Q: The target is a glyoxalase from Bacillales: MELKHINLTVDNIGETREFLQTYFDFTLKTEAGKNPEVLLGKDGFILTLMQGKDVSYPKTFHIGFPQKSKEDVDNIHTSLKVAGYKVPDPKVTPHGYTFYIKAPGNFMIEVLAFI

The starting binder is a nanobody, numbered sequentially along its chain: QVQLVESGGGLVQPGGSLRLSCAASGFEFKYKSMNWVRQPPGKGLEWVSGIGPDSGRKTYADSVEGRFTIIRDNDKKMVYLQMTSLKTEDTAVYYCAKDIRFIGKKWYINGRKVSEGQGTQVTVSS

This is the structural model for those sequences.
């Protein structure tokens, strides 16, 4: 049994989809403007974005994107930083070398390399 | 049919000023980070400045901070680069770009190399 699908409710489907396509390698499978929109990640993971209003998440809720190396984490961090997103510097934690960013859909994303 | 059209380059003396313009069409402008990149003679691409979606945060390369200002106008779908205190080292072709990525020590624009526009030449020379 594999976890292969998550739905995230957001109040800004289009902005959240564009962000995920640009920085996290998702591809849009539905037509733009649908509710929900269906995104495919690497290895066929299915992410759906569903329209909500005034959406927020618990403080510790996040989704993770493990990277192969510290350099890959740093490269993604650089891409987001120059794009004007608020991205704390990566740091070593018990989980690895990691940073967090809040996506336009108000959920947190963790980018990490296991150590 | 994404289009980015740069203009406003020219020849200026050291210490001079220029304002570059970029007209954008064919995409959801307000959802995109907008950037200026440049290519000095005989060198690779160099990121200059960025501005986040919806008139968000402005970012600058260390070499231009304090001298250059990036501005966006979402209603007109325009990005500007106000350049002051120009140096000979600023001589380059300047390109406007939406959403860029740093991968393997190289800059990518929309998964492609910088070539969506013709760029605008800035020459700083006595």
């Amino acid at each position: 049994m594999e976890l292969k699908h998550i739905n995230l409710t957001v109040d800004n489907i289009g902005e959240t989809r564009e962000f995920l396509q640009t920085y996290f390698d998702f591809t849009l499978k539905t037509e733009a403007g649908k509710n929900p929109e269906v995104l495919l990640g690497k290895d066929g993971f299915i992410l759906t974005l569903m329209q909500g209003k005034d959406v927020s998440y618990p403080k510790t809720f996040h989704i993770g994107f493990p990277q192969k190396s510290k350099e890959d984490v740093d490269n993604i961090h650089t891409s987001l930083k120059v794009a004007g997103y608020k991205v704390p510097d990566p740091k070593v934690t018990p989980h690895g070398y990691t940073f967090y960013i809040k996506a336009p859909g108000n959920f947190m994303i963790e980018v990490l390399a296991f150590i | 049919q994404v289009q980015l059209v740069e203009s406003g380059g020219g020849l200026v003396q050291p210490g001079g000023s220029l304002r570059l313009s970029c007209a954008a069409s064919g995409f959801e402008f307000k959802y995109k980070s907008m950037n200026w990149v440049r290519q000095p003679p005989g060198k690779g691409l160099e990121w200059v400045s960025g501005i986040g979606p919806d008139s968000g945060r402005k970012t600058y390369a260390d070499s231009v901070e304090g001298r250059f200002t990036i501005i966006r106008d979402n209603d007109k779908k325009m990005v500007y680069l106000q350049m002051t205190s120009l140096k000979t080292e600023d001589t380059a072709v300047y390109y406007c770009a939406k959403d860029i990525r740093f991968i393997g020590k190289k800059w990518y624009i929309n998964g492609r190399k910088v070539s969506e526009g013709q760029g605008t030449q800035v020459t700083v020379s006595s």

A: Every structure and binding verdict here comes from computation, not from experiment.

Q: In the nanobody, Gly50 grazes target Val82, Asp99 rests on target Thr22, and Phe102 lies against target Asn75 and Thr78 while its backbone hydrogen-bonds to Ser79. What is your verdict on G50I/D99L/F102S: a help, a hindrance, or neither for binding?

A: A large predicted hindrance. No reliable pose emerges, so there are no new contacts to describe. Losing the CDR3 phenylalanine's ring from a target helix may contribute, but the three mutations cannot be separated.

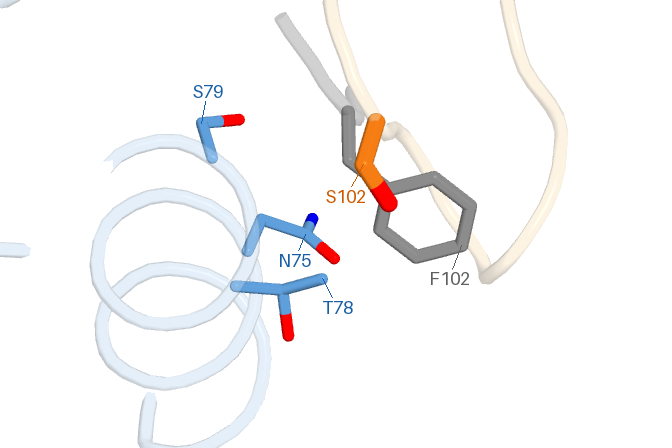
F102S near target Asn75, Thr78 and Ser79, with the old side chain gray, the new one orange and target residues blue. Dashes in these pictures mark polar contacts in a single prediction; the text follows the consensus of the predictions, so the two can differ.

Q: Lys32 in CDR1 forms a salt bridge with target Glu18, while in CDR2, Gly50 brushes target Val82 and Arg57 leans on target Gly84. Does K32L/G50V/R57Y give the target a stronger partner than the parent sequence?

A: No, a far weaker one is predicted, with no dependable placement. Leucine cannot keep the salt bridge, and valine may crowd the space glycine leaves open.

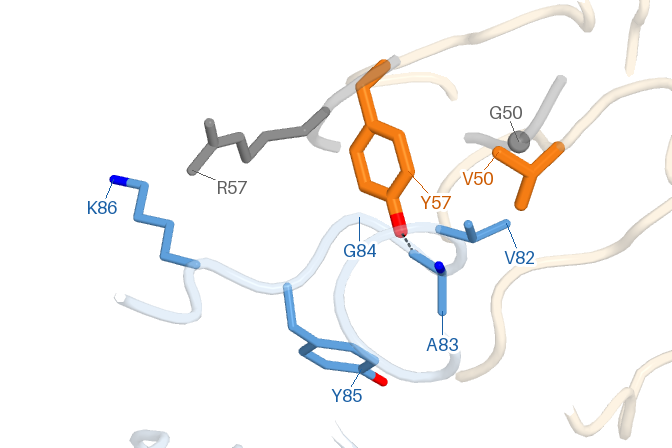
R57Y and G50V beside the target stretch from Val82 to Lys86.

Q: Binder Tyr31 covers target Gly14, Glu15 and Glu18, Gly52 skims target Ala83 and Gly84, and Phe102 meets target Asn75, Thr78 and Ser79. Does Y31N/G52Y/F102H strengthen or weaken the complex?

A: It greatly weakens the modelled complex, leaving the pose uncertain. Two aromatic side chains that lie on target helices become smaller and more polar, while position 52 gains bulk. Any of these could be responsible.

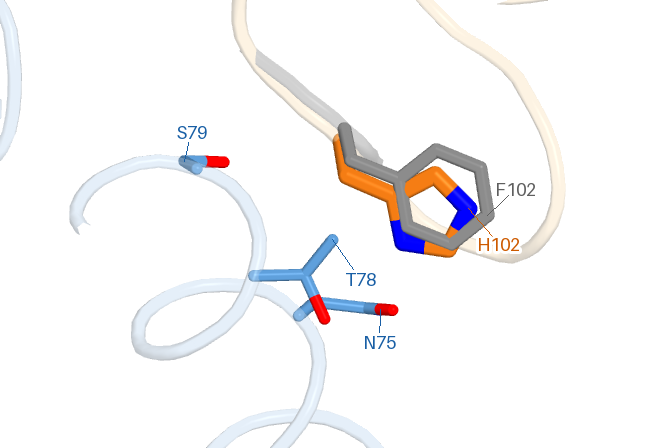
F102H with target Asn75, Thr78 and Ser79.

Q: Binder Ser33 touches target Ala83 and hydrogen-bonds to its backbone. Gly52 sits lightly by target Ala83 and Gly84, and Gly104 by target Asn75. Does S33F/G52F/G104A sacrifice binding strength?

A: Yes, predicted strength is sacrificed. The nanobody shifts: Phe33 meets target Tyr85, Phe52 just reaches target Glu15, and Ala104 stays by target Asn75. Binder Pro53 and Arg57 lose their packing on the target's Gly84–Tyr85 loop, suggesting that the two rings do not fit the original pose together.

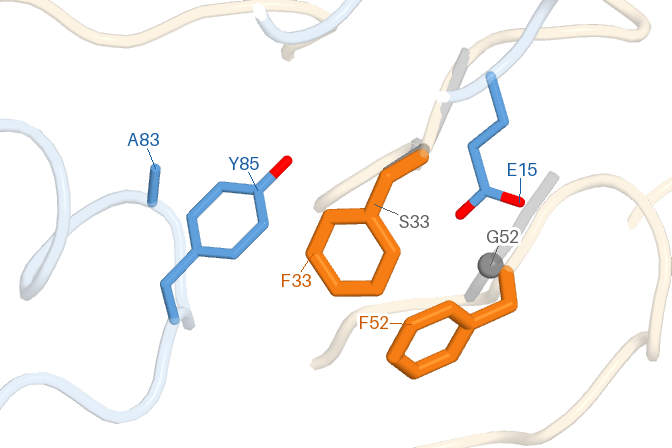
S33F and G52F with target Glu15, Ala83 and Tyr85, the old binder laid onto the new pose.

Q: Lys106 in CDR3 has no lasting contact with the target. Is binding lower or higher after K106E?

A: Higher, as computed, so K106E enters the parent sequence. Glu106 makes no lasting contact either, and the contacts do not explain the gain.

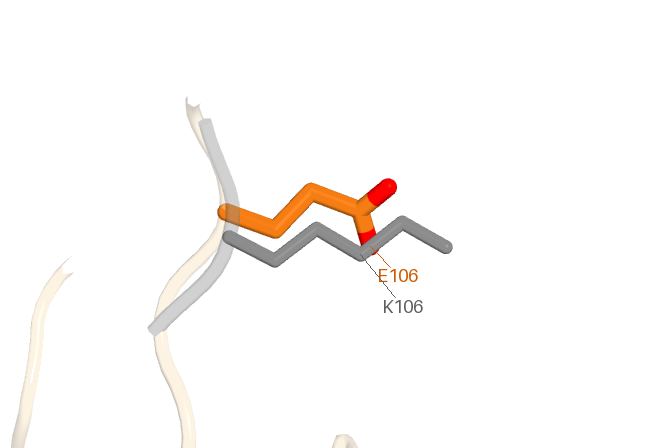
K106E, with no target residue close enough to draw.

Q: Binder Gly52 only skims target Ala83 and Gly84, whereas Trp107 lies against target Thr78 and Val82. Should I prioritize G52N/W107L when choosing which binders to make?

A: Yes, predicted binding rises, and both mutations join the parent sequence. Asn52 hydrogen-bonds to the backbone of target Ala83 and fits against Gly84 and Tyr85. Leu107 makes no steady contact, but binder Phe102 now reaches target Val82 while leaving Asn75. The new hold on the target loop plausibly outweighs the lost tryptophan, though this variant isolates neither mutation.

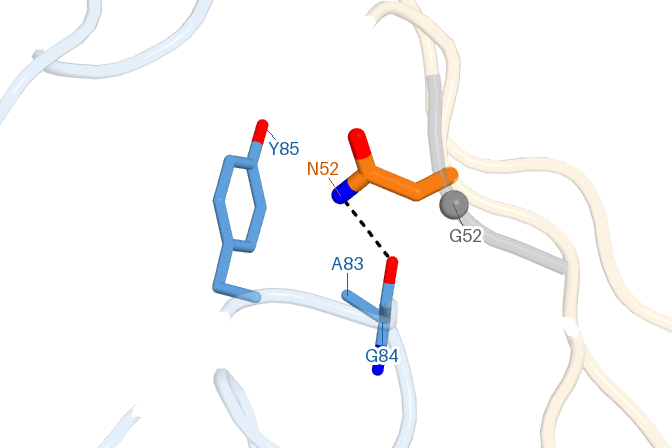
G52N with target Ala83, Gly84 and Tyr85.

Q: Ile100 in CDR3 makes glancing contact with target Tyr23, Ser79 and Val82. Is I100V a help, a hindrance, or neither?

A: Neither, really, in the prediction, so the parent sequence keeps isoleucine. Valine makes the same light contacts, suggesting that the extra carbon contributes little.

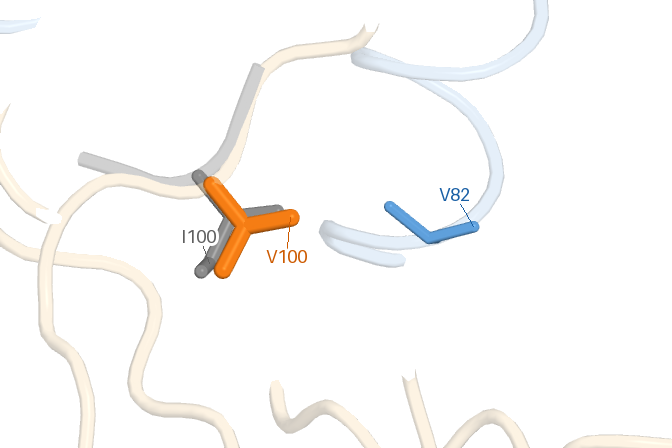
I100V beside target Val82.

Q: Binder Ser33 and Arg57 rest on target Ala83 and Gly84 respectively, each hydrogen-bonding to its partner's backbone. Does S33R/R57L give the target a stronger partner than the parent sequence?

A: No, a much weaker one is expected, and no trustworthy pose appears. Arginine is probably too long for position 33, and leucine's side chain cannot supply the hydrogen bond at 57.

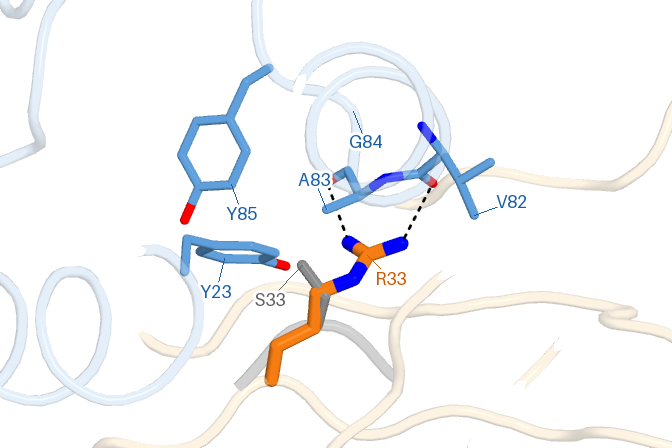
S33R with target Tyr23 and Val82 through Tyr85.

Q: Binder Gly50 grazes target Val82, and Thr59 presses on that valine and hydrogen-bonds to its backbone. Arg101 in CDR3 bonds to the backbone of target Thr22, lies against Tyr23 and forms a salt bridge with Asp25. Does G50L/T59I/R101L strengthen or weaken the complex?

A: It weakens the predicted complex severely, with no credible placement. Hydrocarbon side chains can replace neither the hydrogen bonds nor the salt bridge, a likely cost on top of any crowding at position 50.

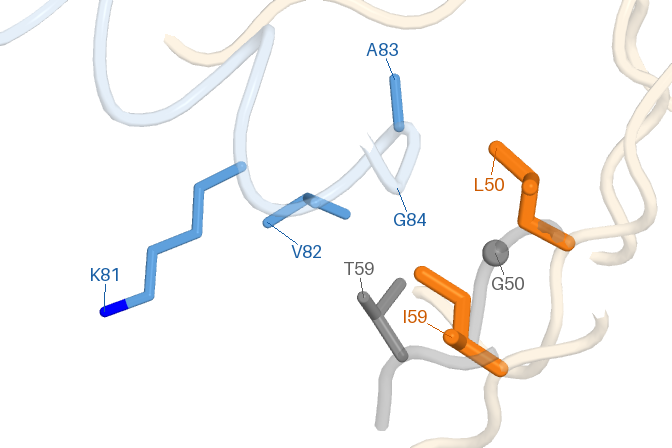
T59I and G50L beside target Lys81 through Gly84.

Q: Binder Arg57 hydrogen-bonds to target Gly84, the Gly104 backbone bonds to target Asn75, and Lys105 has no steady partner. Does R57G/G104N/K105G sacrifice binding strength?

A: Yes, computed strength drops. The Gly105 backbone takes over the bond to target Asn75, which Asn104 only brushes. Gly57 scarcely reaches the target, and binder Asn52 rearranges its hydrogen bonds and leaves target Tyr85. A looser hold on that loop may explain the loss.

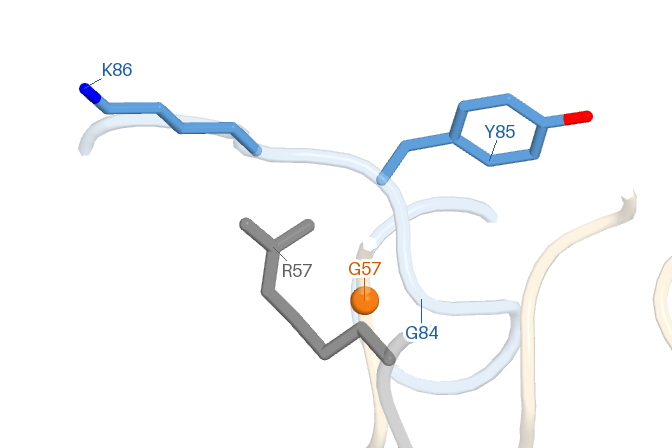
R57G with target Gly84, Tyr85 and Lys86.

Q: Pro53 in CDR2 now makes only faint contact with target Tyr85. Is binding lower or higher after P53W?

A: Lower, by prediction. Trp53 hydrogen-bonds to target Tyr85 and lies against target Glu15 and Pro104. However, binder Tyr31 comes off target Gly14 and Glu18, and Lys32 loses a hydrogen bond to target Thr22. The large ring seems to gain its contacts at the expense of CDR1.

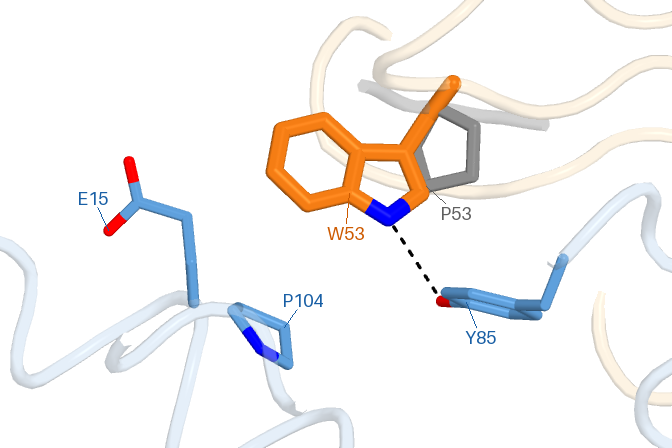
P53W with target Glu15, Tyr85 and Pro104.

Q: Binder Lys32 pairs with target Glu18 and hydrogen-bonds to Thr22, while Arg57 holds target Gly84. Should I prioritize K32H/R57G?

A: No, deprioritize it; expected binding falls. His32 touches and hydrogen-bonds to target Glu18, but the salt bridge and the Thr22 bond disappear. Gly57 hardly meets target Gly84, and binder Asn52 again leaves target Tyr85. Either mutation could account for the decline.

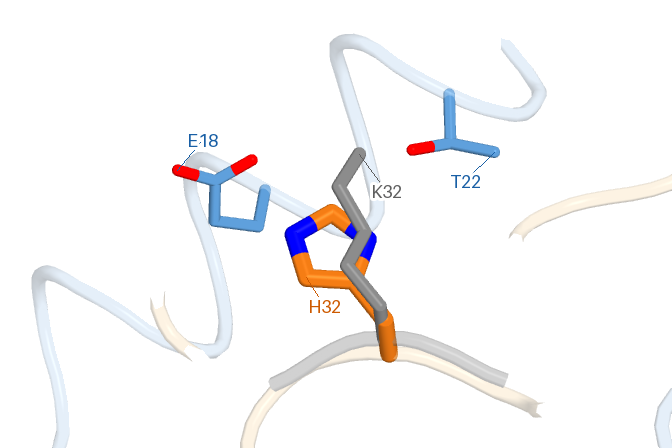
K32H with target Glu18 and Thr22.

Q: Binder Asn52 bonds to the backbone of target Ala83 and sits against Gly84 and Tyr85. What is your verdict on N52F: a help, a hindrance, or neither?

A: A predicted hindrance. Phenylalanine keeps both packing partners but loses the hydrogen bond. Added contacts from binder Asp99 to target Thr22 and from Phe102 to target Ser79 do not compensate, which suggests that asparagine's polar amide matters here.

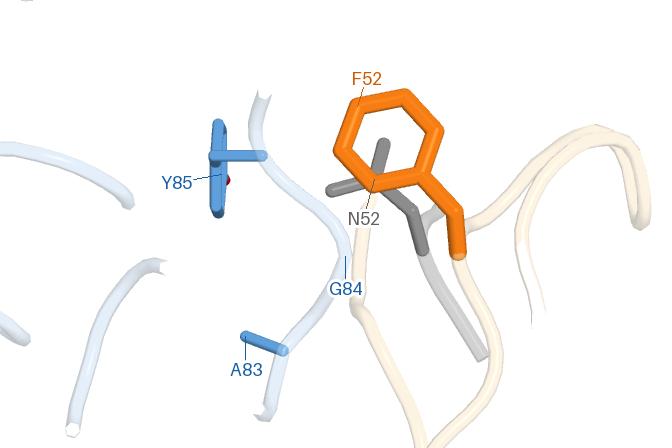
N52F with target Ala83, Gly84 and Tyr85.

Q: Binder Thr59 touches and hydrogen-bonds to target Val82, while Phe102 covers target Thr78 and Val82 and bonds through its backbone to Ser79. Does T59D/F102T make a stronger partner than the parent sequence?

A: No, a far weaker one in the modelling, without a reliable pose. Placing a charge beside target Val82 while removing an aromatic ring probably spoils the packing around this hydrophobic residue.

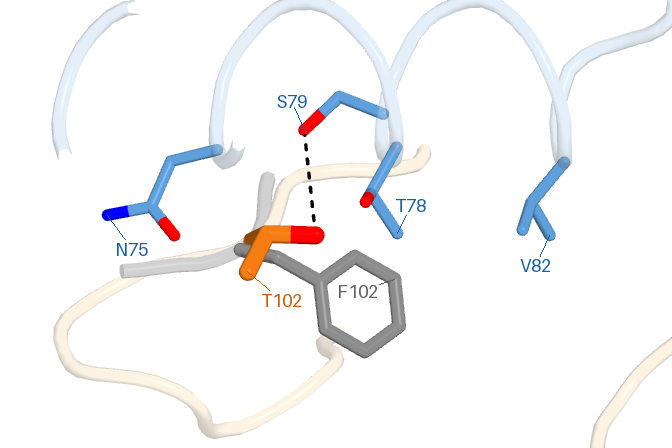
F102T with target Asn75, Thr78, Ser79 and Val82.

Q: Binder Ser33 touches and hydrogen-bonds to target Ala83, while Lys105 and Asn110 in CDR3 have no steady target contacts. Does S33A/K105G/N110G strengthen or weaken the complex?

A: It strengthens the predicted complex, and all three mutations enter the parent sequence. Ala33 still nestles against target Ala83, so small size may matter more there than a hydroxyl. The backbone bond to target Asn75 passes from binder Gly104 to Gly105, and Gly110 makes no steady contact. No single mutation can take the credit.

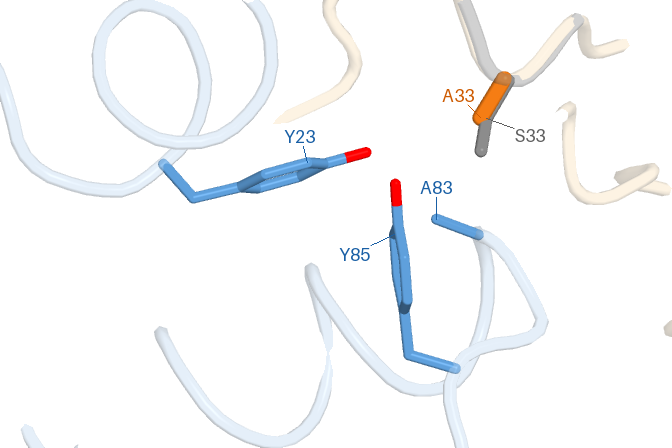
S33A with target Tyr23, Ala83 and Tyr85.

Q: Binder Arg57 leans on target Gly84, and Gly104 now just brushes target Glu71 and Asn75. Does R57G/G104D sacrifice binding strength?

A: Yes, modelled strength is lost. Asp104 brings its negative charge close to target Glu71 and Asp72, which probably repel it. Gly57 also gives up most of the contact with target Gly84, and binder Asn52 loses target Tyr85, so the cost may be shared.

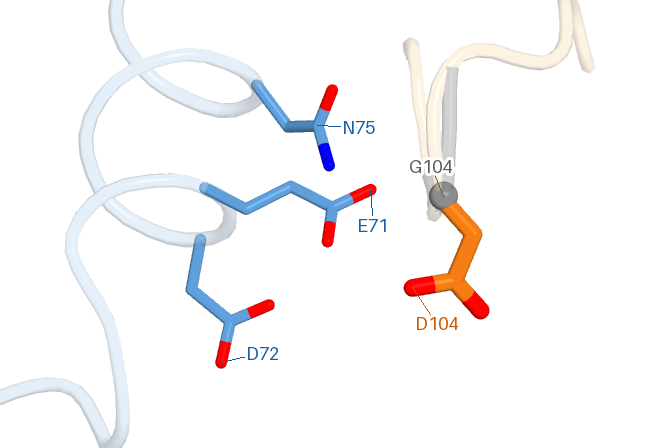
G104D with target Glu71, Asp72 and Asn75.

Q: Thr59, on the strand leaving CDR2, sits against target Val82 and hydrogen-bonds to its backbone. Is binding lower or higher after T59E?

A: Much lower, as predicted. Glu59 still touches target Val82, but the hydrogen bond is gone, and binder Asn52 rearranges and leaves target Tyr85. The likely reason is that a charged carboxylate, unlike threonine's hydroxyl, cannot donate a hydrogen bond to a backbone carbonyl.

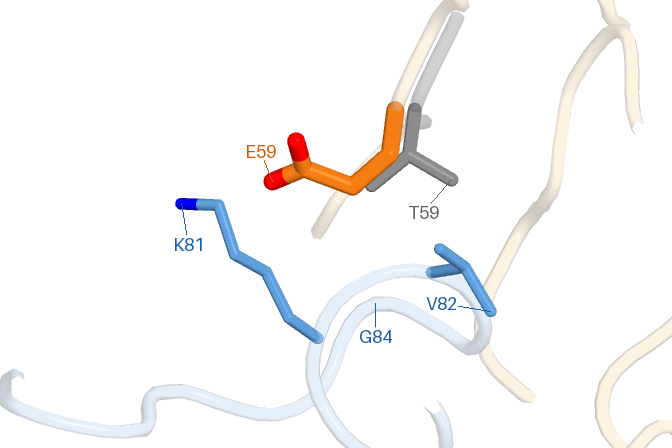
T59E with target Lys81, Val82 and Gly84.

Q: Binder Arg101 engages target Thr22, Tyr23 and Asp25, and Phe102 engages target Thr78, Ser79 and Val82. Should I prioritize R101Y/F102Y?

A: No, predicted binding falls sharply. Tyr102 keeps phenylalanine's contacts, whereas Tyr101 loses all of arginine's and only grazes target Ser79. A new salt bridge from binder Glu28 to target Arg17 does not make up for it. Position 101 is the likelier cause, though it is not tested alone.

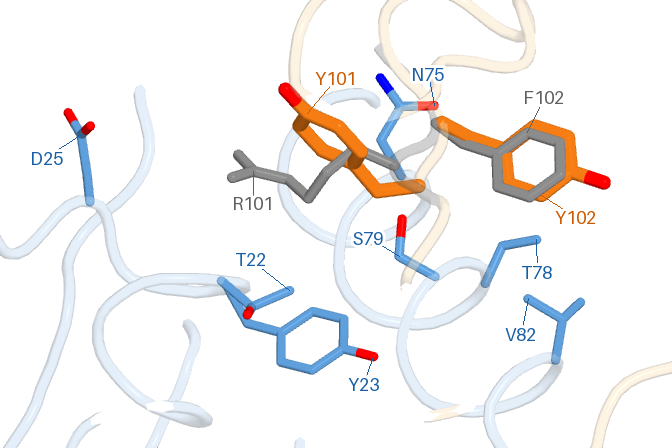
R101Y and F102Y with target Thr22, Tyr23, Asp25, Thr78, Ser79 and Val82.

Q: Which design is best overall?

A: The one carrying S33A/G52N/K105G/K106E/W107L/N110G, which has a confidently modelled interface and is predicted to bind far better than the starting nanobody: QVQLVESGGGLVQPGGSLRLSCAASGFEFKYKAMNWVRQPPGKGLEWVSGINPDSGRKTYADSVEGRFTIIRDNDKKMVYLQMTSLKTEDTAVYYCAKDIRFIGGELYIGGRKVSEGQGTQVTVSS

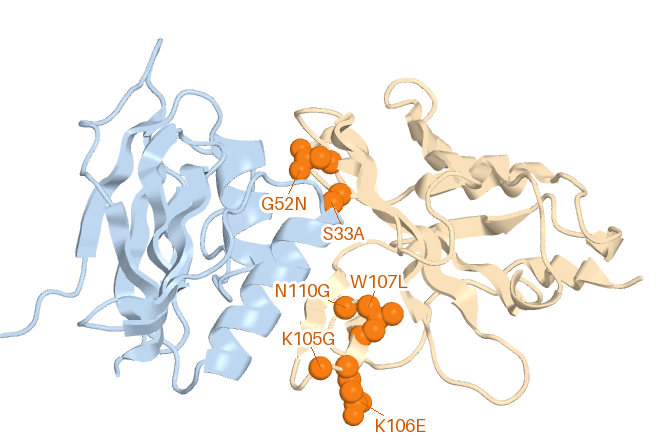
The whole final complex, with the target pale blue, the binder pale orange and side chains that differ from the start as orange spheres.

Q: What does this target want from a binder?

A: The predictions favor neutral hydrogen-bond donors facing its exposed backbone: binder Thr59 for target Val82, and Asn52 for target Ala83. Single mutations support both choices. Around them, binder Trp47 and Phe102 provide aromatic packing against target Val82, Arg57 lays a long side chain on target Gly84, and the Gly105 backbone reaches target Asn75.

They also favor positive side chains opposite the target's acids, with binder Lys32 at Glu18 and Arg101 at Asp25, while the ring of binder Tyr31 covers the helix bearing Glu18. That evidence comes from contacts and combined mutations, so it is less direct. Glutamate is preferred to lysine at binder position 106, for no reason visible in the contacts.

Finally, the predictions favor keeping binder positions 33 and 50 small, and avoiding large rings at 52 and 53, an acid at 59 and probably an acid at 104. Extra bulk appears unhelpful wherever it displaces contacts already in place.